# Fitting a helical minibinder to a DUF2316 family protein

The site on this DUF2316 family protein from Lactobacillaceae posed a problem of mixed chemistry. It consisted mostly of loops, where aromatic and aliphatic side chains lay among polar backbone groups and positively charged residues. A binder at such a surface has to shield greasy groups from water without leaving polar ones buried and unpaired.

Target sequence: MSLNPTERVNTIRELNENFQLLDWPVEKVAEALQTSPKHLEDVLQLKTAFIEEPWILKNFLEKQLLVEGKKPVAFSKLTGDPSQYWFLNQSRIEAGRLAK

Starting binder, 81 residues: HLATKEEVLEVMRPLHDLLEAVADAESDAEFFRYADELERAFDVVEFVVRNSDLSDEEREAVLDSLRFQRRNLREQVEARQ

Predicted starting complex, target first:
Amino acid sequence: MSLNPTERVNTIRELNENFQLLDWPVEKVAEALQTSPKHLEDVLQLKTAFIEEPWILKNFLEKQLLVEGKKPVAFSKLTGDPSQYWFLNQSRIEAGRLAK
Amino acid sequence: HLATKEEVLEVMRPLHDLLEAVADAESDAEFFRYADELERAFDVVEFVVRNSDLSDEEREAVLDSLRFQRRNLREQVEARQ
């Protein structure tokens, strides 16, 4: 996954738009992802050393939006199934948790 | 000899372990020790990937993921200083 400065800005916007659309308290989303509100806010800004975490957050937001009958905002770079990237830590992706 | 995909995966395992160790660090001293080890692990993986039989697209995708993670690690190191 390659993110030039424009792609990074767009991805941050797309993550935050989906987060806002879900309309859950930040504490509730953080609890569901087994992380702190501070770390969740960091991942929303792509401030994480785990390249897998933006994928985990995206998948969680999309899943919950669909459960609630809401239409997710499309992503421009976080597309497809992250399992296609064999070099990612698949155990972390499958766990579906963010770091604490 | 050019590294195979399997050999790239082998050197990435310690990298993944160190990312977990940095995330789980219980003190700044522990964090900085693991961060130093992690930088060396990034160097090893980058070297192996650049000397691999991966396609150009695969190689660049791996290298881009390393750049993302190194950038963010360095920001975390700066924030704790």

All structures and binding effects described here were inferred by computation, and none was measured. The starting binder met the target through its first and third helices and one loop residue. Each trial made one or more replacements in the best design so far, called the reference.

Trial 1. After M12H, D64S and S65Y, predicted binding to the target was greatly reduced. In the binder's first helix, His12 touched target Trp86 as well as Phe87, while in the third, Ser64 preserved a hydrogen bond to target Ser2. Binder Tyr65 reached beyond the serine's partner, target Phe87, to Ile51 and Leu88. Hydrogen bonds to the target backbone were gained at binder Gln69, but one was lost at Asn72. A polar histidine against aromatic rings or a crowded tyrosine could have been responsible, though neither was tested alone.

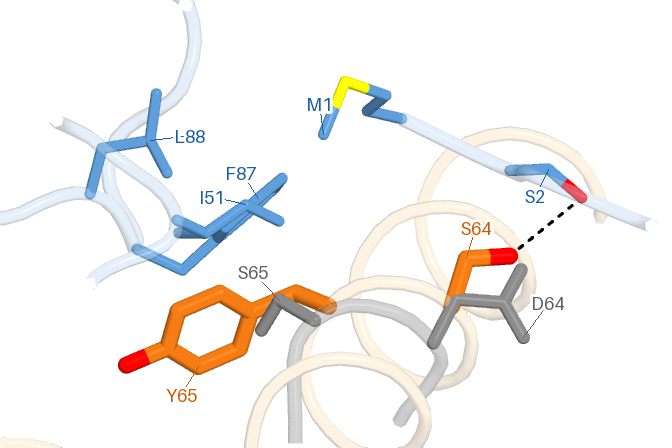
S65Y and D64S near target Met1, Ser2, Ile51, Phe87 and Leu88, with old side chains in gray, new ones in orange and target residues in blue. Throughout, dashed lines are the polar contacts of just the one model drawn; the discussion ignores those that don't recur across predictions.

Trial 2. Following R71K, the modelled complex was more stable. Arg71, in the binder's third helix, had rested against target Arg8, pressing two positive charges together. Lysine remained near that charge but no longer lay against it, which may have eased the repulsion. Binder Asn72 also gained a contact with target Lys47. This design became the reference.

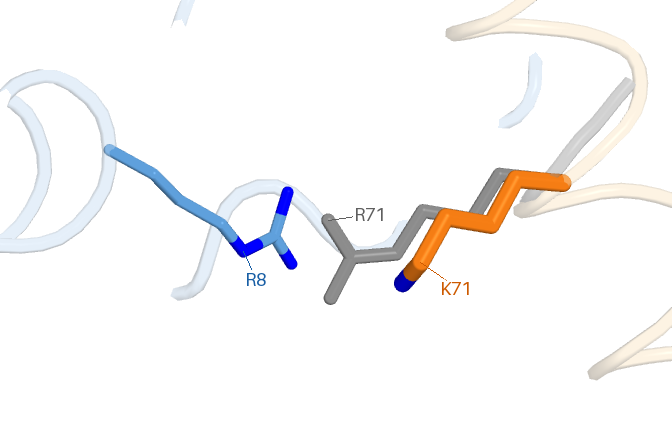
R71K beside target Arg8.

Trial 3. L54V yielded a binder predicted to grip the target about as firmly as the reference. Like leucine, valine in this binder loop lay against target Trp86, so a shorter aliphatic group apparently sufficed. A new hydrogen bond from binder Gln69 to the backbone of target Ile51 brought no evident benefit, and the leucine was retained.

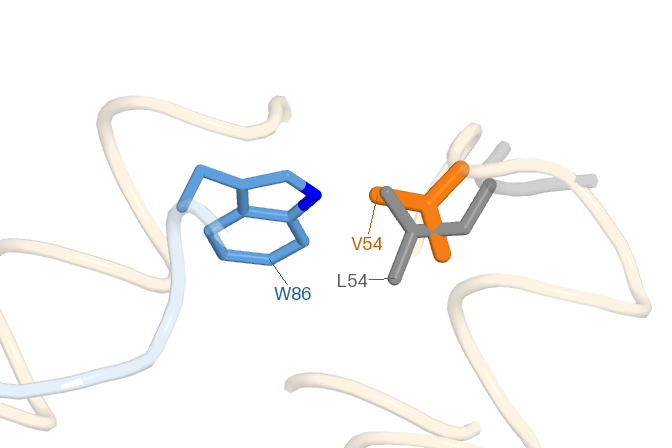
L54V beside target Trp86.

Trial 4. The V8W variant was expected to bind much less strongly. Val8 had shared target Trp86 with Lys5 and Leu9, its neighbours in the binder's first helix. Tryptophan kept that contact, but both neighbours lost theirs, suggesting that the large ring held them away. New contacts from binder Met12 and His16 did not compensate, and the replacement was dropped.

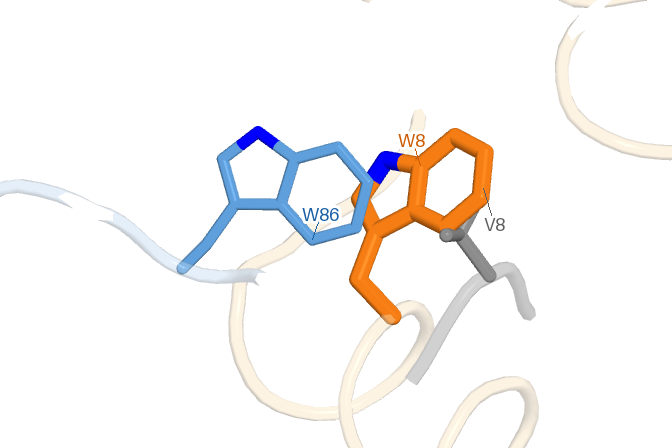
V8W beside target Trp86.

Trial 5. Computed binding after L54W, V62I and L73Y was essentially unchanged. The binder nevertheless sat in a different orientation. Its residues 54 and 62 left target Trp86, with Trp54 grazing target Ala49 and Ile62 settling on Ala49 and Phe50. Binder residue 73 travelled the opposite way, from the fringe of target Ala49 to Trp86. The tie therefore said little about how these side chains would suit the original arrangement, and the reference stood.

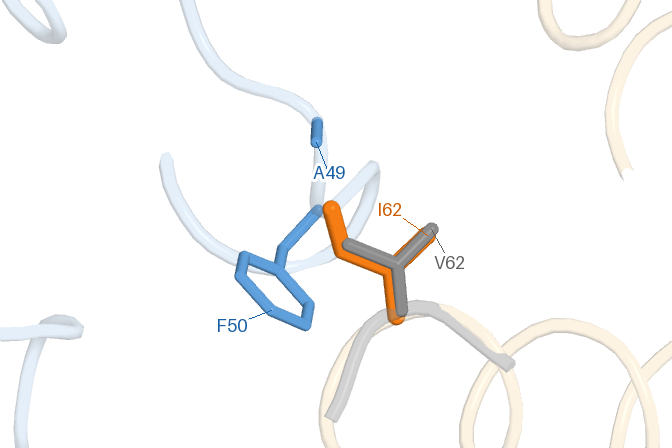
V62I near target Ala49 and Phe50, with the old binder laid onto the new pose.

Trial 6. Following L19F, D64R and N72V, the predicted complex was far less stable. Binder Phe19 still covered target Ala49 and Phe50, and binder Arg64 formed a hydrogen bond with target Ser2. The clearest chemical loss lay in the binder's third helix, where Asn72 had hydrogen-bonded to the backbone of target Leu46 and Thr48. Valine touched target Thr48 and Ala49 but had no polar side-chain group to offer. That plausibly contributed, although binder Ala61 and Ser65 also parted from target Phe87. None of the replacements was kept.

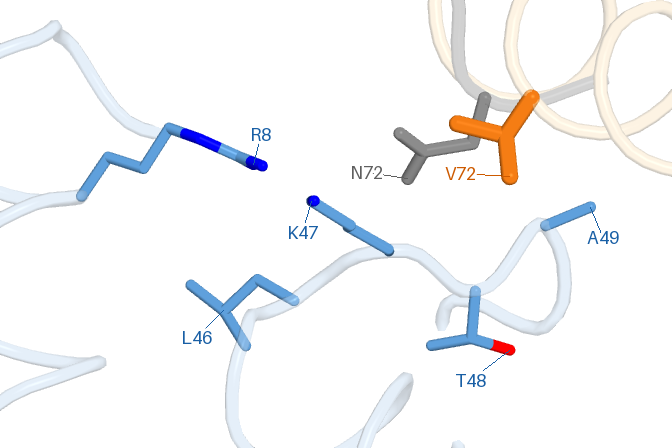
N72V among target Arg8, Leu46, Lys47, Thr48 and Ala49.

Trial 7. L54G gave a binder whose modelled grip was far weaker than that of the reference. Without a side chain, this loop position lost target Trp86. The binder shifted, separating its His16 from target Asn89 and breaking the bond from its Asn72 to the backbone of target Leu46. Since valine had been tolerated, the position seemed to need some hydrophobic bulk, though glycine may also have loosened the loop. Leucine stayed.

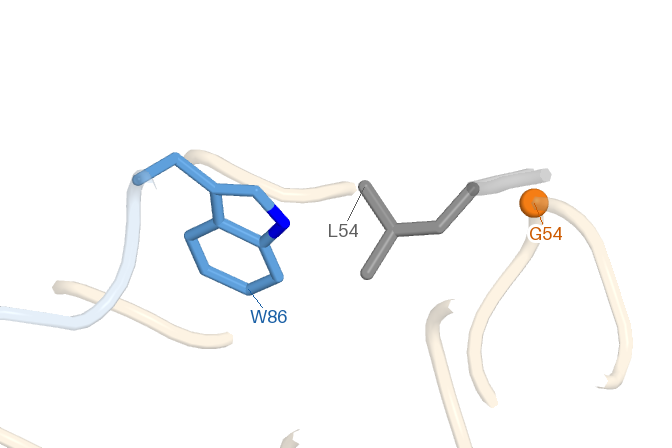
L54G beside target Trp86.

Trial 8. The E58F variant was predicted to bind less strongly. Glu58, early in the binder's third helix, had formed a hydrogen bond with target Trp86. Phenylalanine exchanged this for nonpolar contact with target Trp86 and Phe87, while binder Ser65 lost touch with the latter. The added aromatic surface apparently did not repay those losses, and the variant was set aside.

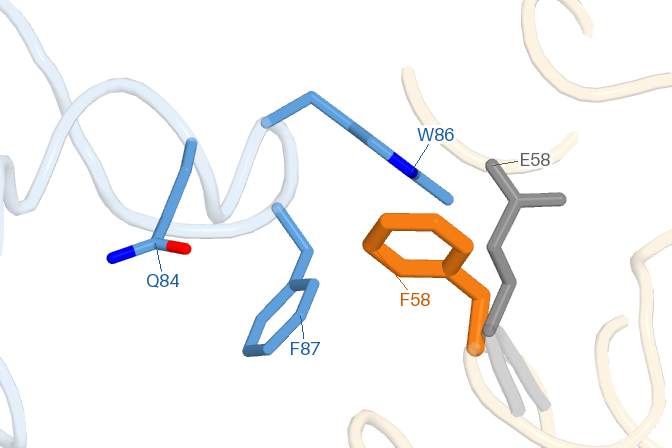
E58F near target Gln84, Trp86 and Phe87.

Trial 9. After F68L, computed binding fell sharply. Phe68, in the binder's third helix, had nestled against target Leu46 and Ile51, whereas leucine only brushed target Arg8 and Ile51. Binder Gln69 also lost contact with target Ala49. Hydrophobicity alone thus seemed insufficient, probably because the ring's reach and breadth were needed to fill this space. Phenylalanine was retained.

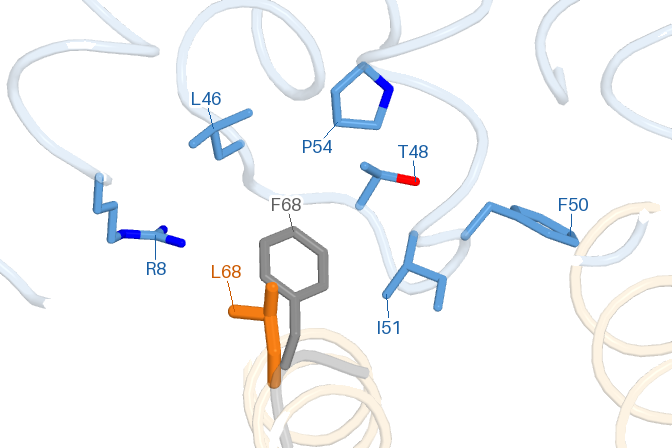
F68L among target Arg8, Leu46, Thr48, Phe50, Ile51 and Pro54.

Trial 10. Following K5R, V62A and Q76K, the modelled complex was about equally stable. Here too the binder docked differently. Its residue 5 left target Trp86 for a salt bridge with target Asp42 and a hydrogen bond to the backbone of Lys47. Binder Ala62 merely skimmed target Phe50, and binder Lys76 now lay on target Trp86. These contacts belonged to another interface with no predicted advantage, so the reference remained.

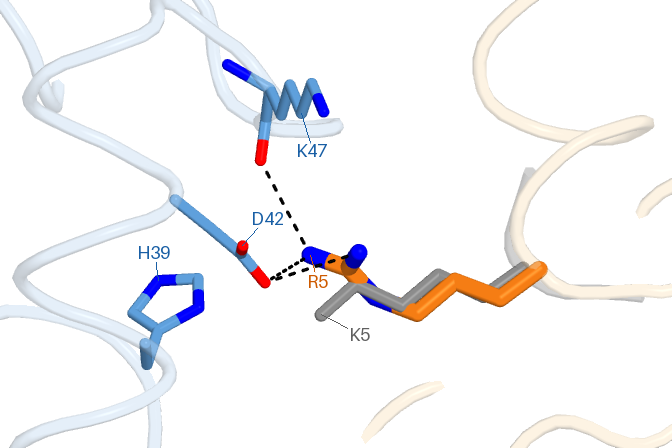
K5R near target His39, Asp42 and Lys47, with the old binder laid onto the new pose.

Trial 11. E58D, A61L and S65G yielded a binder expected to hold the target less firmly. All three lay in the binder's third helix. Its Asp58 kept the hydrogen bond to target Trp86 and added close contact, and its Leu61 met target Phe87 as alanine had. Binder Gly65, however, lost that ring. The missing contact, glycine's weak preference for helices or leucine's bulk might have contributed, and the combination was discarded.

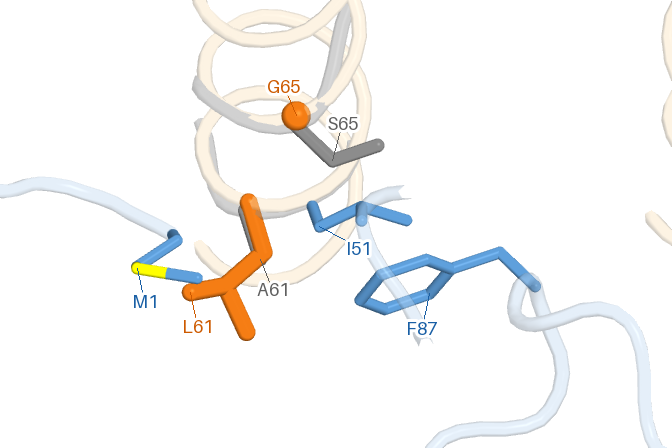
S65G and A61L near target Met1, Ile51 and Phe87.

Trial 12. The F68H variant was computed to bind far less strongly. Histidine kept a flat ring but made only glancing contact with target Leu46, Ile51 and their neighbours. The binder shifted, with its Leu19 and Gln69 leaving target Ala49 and its Glu20 leaving target Phe50. Alongside the leucine result, this suggested that the spot favored a ring both large and nonpolar. The reference was unchanged.

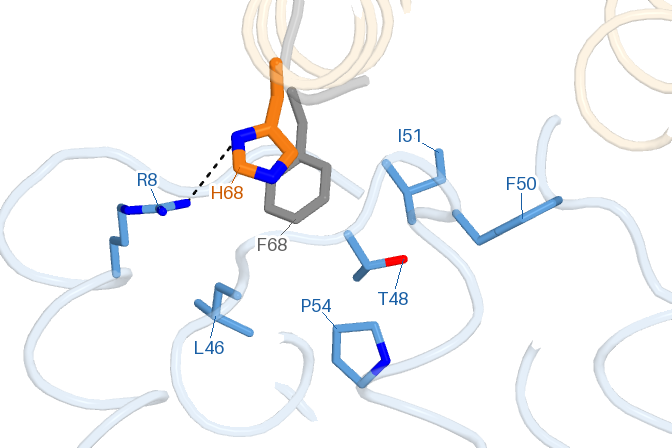
F68H among target Arg8, Leu46, Thr48, Phe50, Ile51 and Pro54.

Trial 13. Predicted binding after V8W, E20A and Q69M was reduced. The binder took up a different pose, with its Trp8 on target Ala49. Binder Glu20 had leaned on target Phe50 and formed a salt bridge with Arg92, whereas alanine lay by target Met1 and Ser2. Binder Met69 made only faint contacts in place of glutamine's with target Ala49 and Ile51. So broad a rearrangement prevented blaming any one replacement, and none was carried forward.

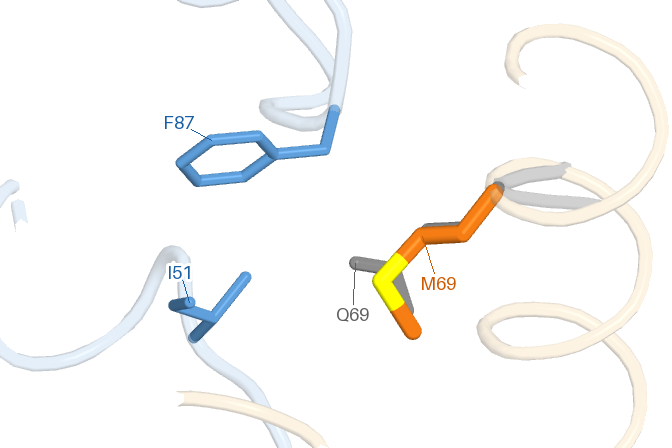
Q69M near target Ile51 and Phe87, with the old binder laid onto the new pose.

Trial 14. Following E58D, D64G and Q69S, the computed complex was more stable. Binder Asp58 again both hydrogen-bonded to target Trp86 and rested against it. Binder Ser69 traded glutamine's packing for a hydrogen bond to the backbone of target Ala49. Binder Gly64 largely gave up target Ser2, but nearby Ala61 and Ser65 of the binder gained backbone-to-backbone hydrogen bonds with target Met1, and binder His16 bonded to the backbone of target Phe87. Shorter side chains may have let the third helix approach more closely, although their separate contributions were unknown. All three joined R71K in the new reference.

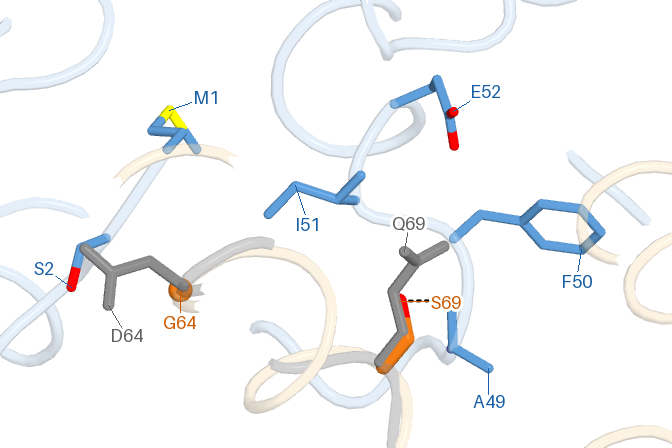
Q69S and D64G near target Met1, Ser2, Ala49, Phe50, Ile51 and Glu52.

Trial 15. K5F produced a binder with a much weaker predicted grip than the reference. Both side chains lay against target Trp86 from the first helix, and the only contact lost was a distant one between binder Phe68 and target Leu3. The contacts did not readily explain so large a drop. Lysine, which can pack with its carbon chain while keeping its charge in water, was retained.

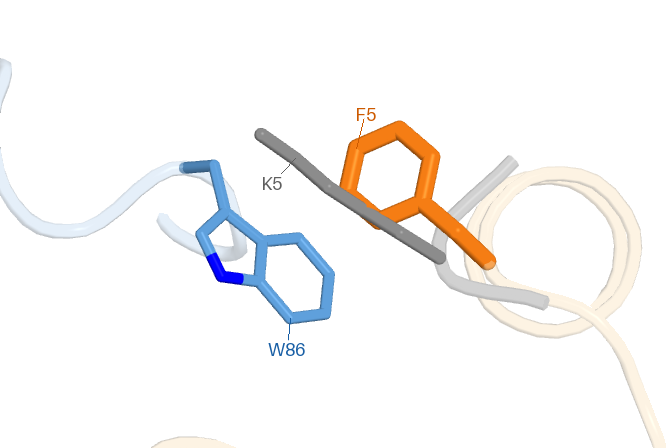
K5F beside target Trp86.

Trial 16. The H16N variant was expected to bind about as strongly. Asparagine in the binder's first helix lost histidine's hydrogen bond to the backbone of target Phe87 and scarcely reached target Asn89. Meanwhile, binder Ser65 gained a hydrogen bond to the backbone of target Met1, and binder Ser69 settled against target Ala49. Either these gains offset the losses or histidine had contributed little. The reference stood.

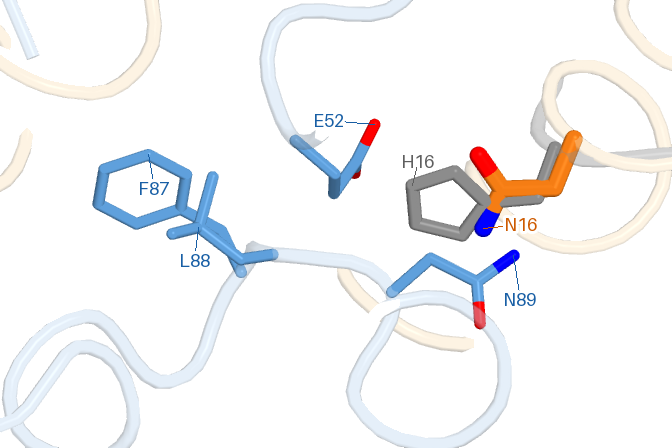
H16N near target Glu52, Phe87, Leu88 and Asn89.

Trial 17. After M12Y, D58S and F68L, modelled binding was greatly reduced. Binder Tyr12 maintained contact with target Phe87, but binder Ser58 lost the hydrogen bond and most of the contact with target Trp86. Binder Leu68 gave up the ring's contacts with target Leu3, Leu46, Thr48 and Ile51. F68L had been very damaging alone, making it a likely contributor without clearing the other two. The set was rejected.

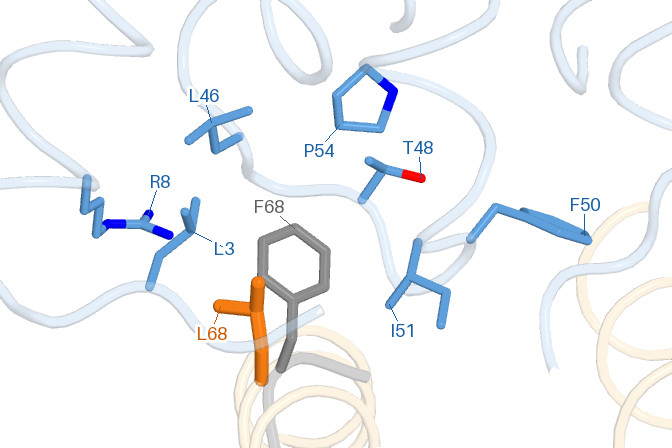
F68L among target Leu3, Arg8, Leu46, Thr48, Phe50, Ile51 and Pro54.

Trial 18. Following L73E, the predicted complex was about as stable as before. Leucine and glutamate at this third-helix position both only grazed target Ala49. The new charge probably remained in water at the rim of the interface, and the replacement was not adopted.

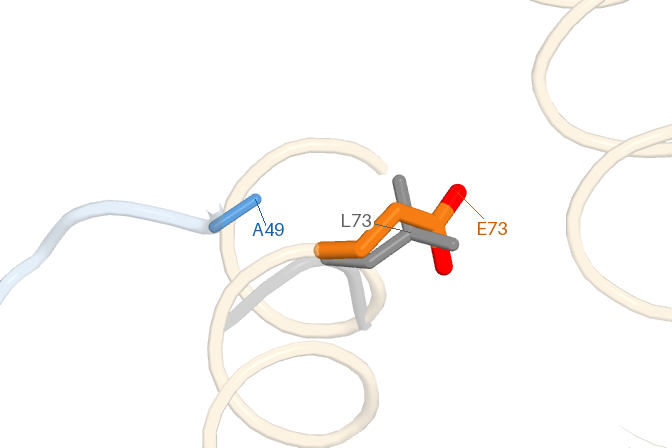
L73E beside target Ala49.

The best design overall came from trial 14. It carried E58D, D64G, Q69S and R71K, had a confidently modelled interface, and was predicted to bind far better than the starting binder.

Final sequence: HLATKEEVLEVMRPLHDLLEAVADAESDAEFFRYADELERAFDVVEFVVRNSDLSDEDREAVLGSLRFSRKNLREQVEARQ

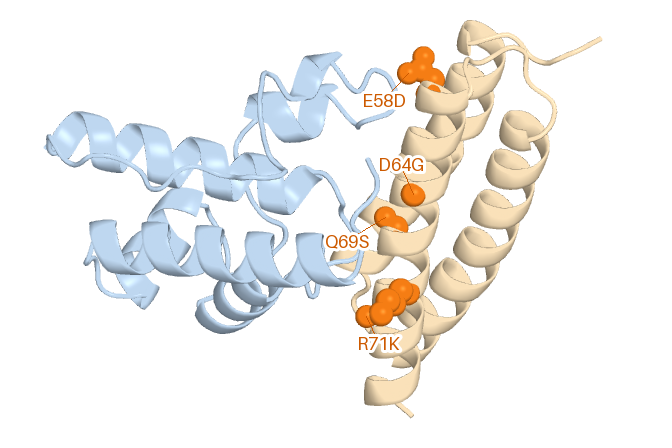
The whole final complex, with the target in pale blue, the binder in pale orange and the replacements E58D, D64G, Q69S and R71K as orange spheres.

Taken together, the predictions favored a binder that surrounded target Trp86 and Phe87 with nonaromatic side chains: its Lys5, Val8, Leu9, Met12 and Val62, leucine or valine at position 54, and an acidic hydrogen-bond partner at 58. They favored binder Phe68 against target Leu46 and Ile51, with binder Asn72 bonding to the nearby target backbone. The best design also kept its Leu19, Glu20 and Ala23 on target Phe50, with the glutamate paired to target Arg92. Lysine was preferred to arginine at binder position 71, opposite target Arg8, and the binder's short Asp58, Gly64 and Ser69 were favored as a group. Binder positions 16 and 73 tolerated asparagine and glutamate respectively. In this pose, the predictions argued against aromatic replacements at binder positions 5, 8 and 58, against removing the side chain at 54, and against a smaller or more polar residue at 68.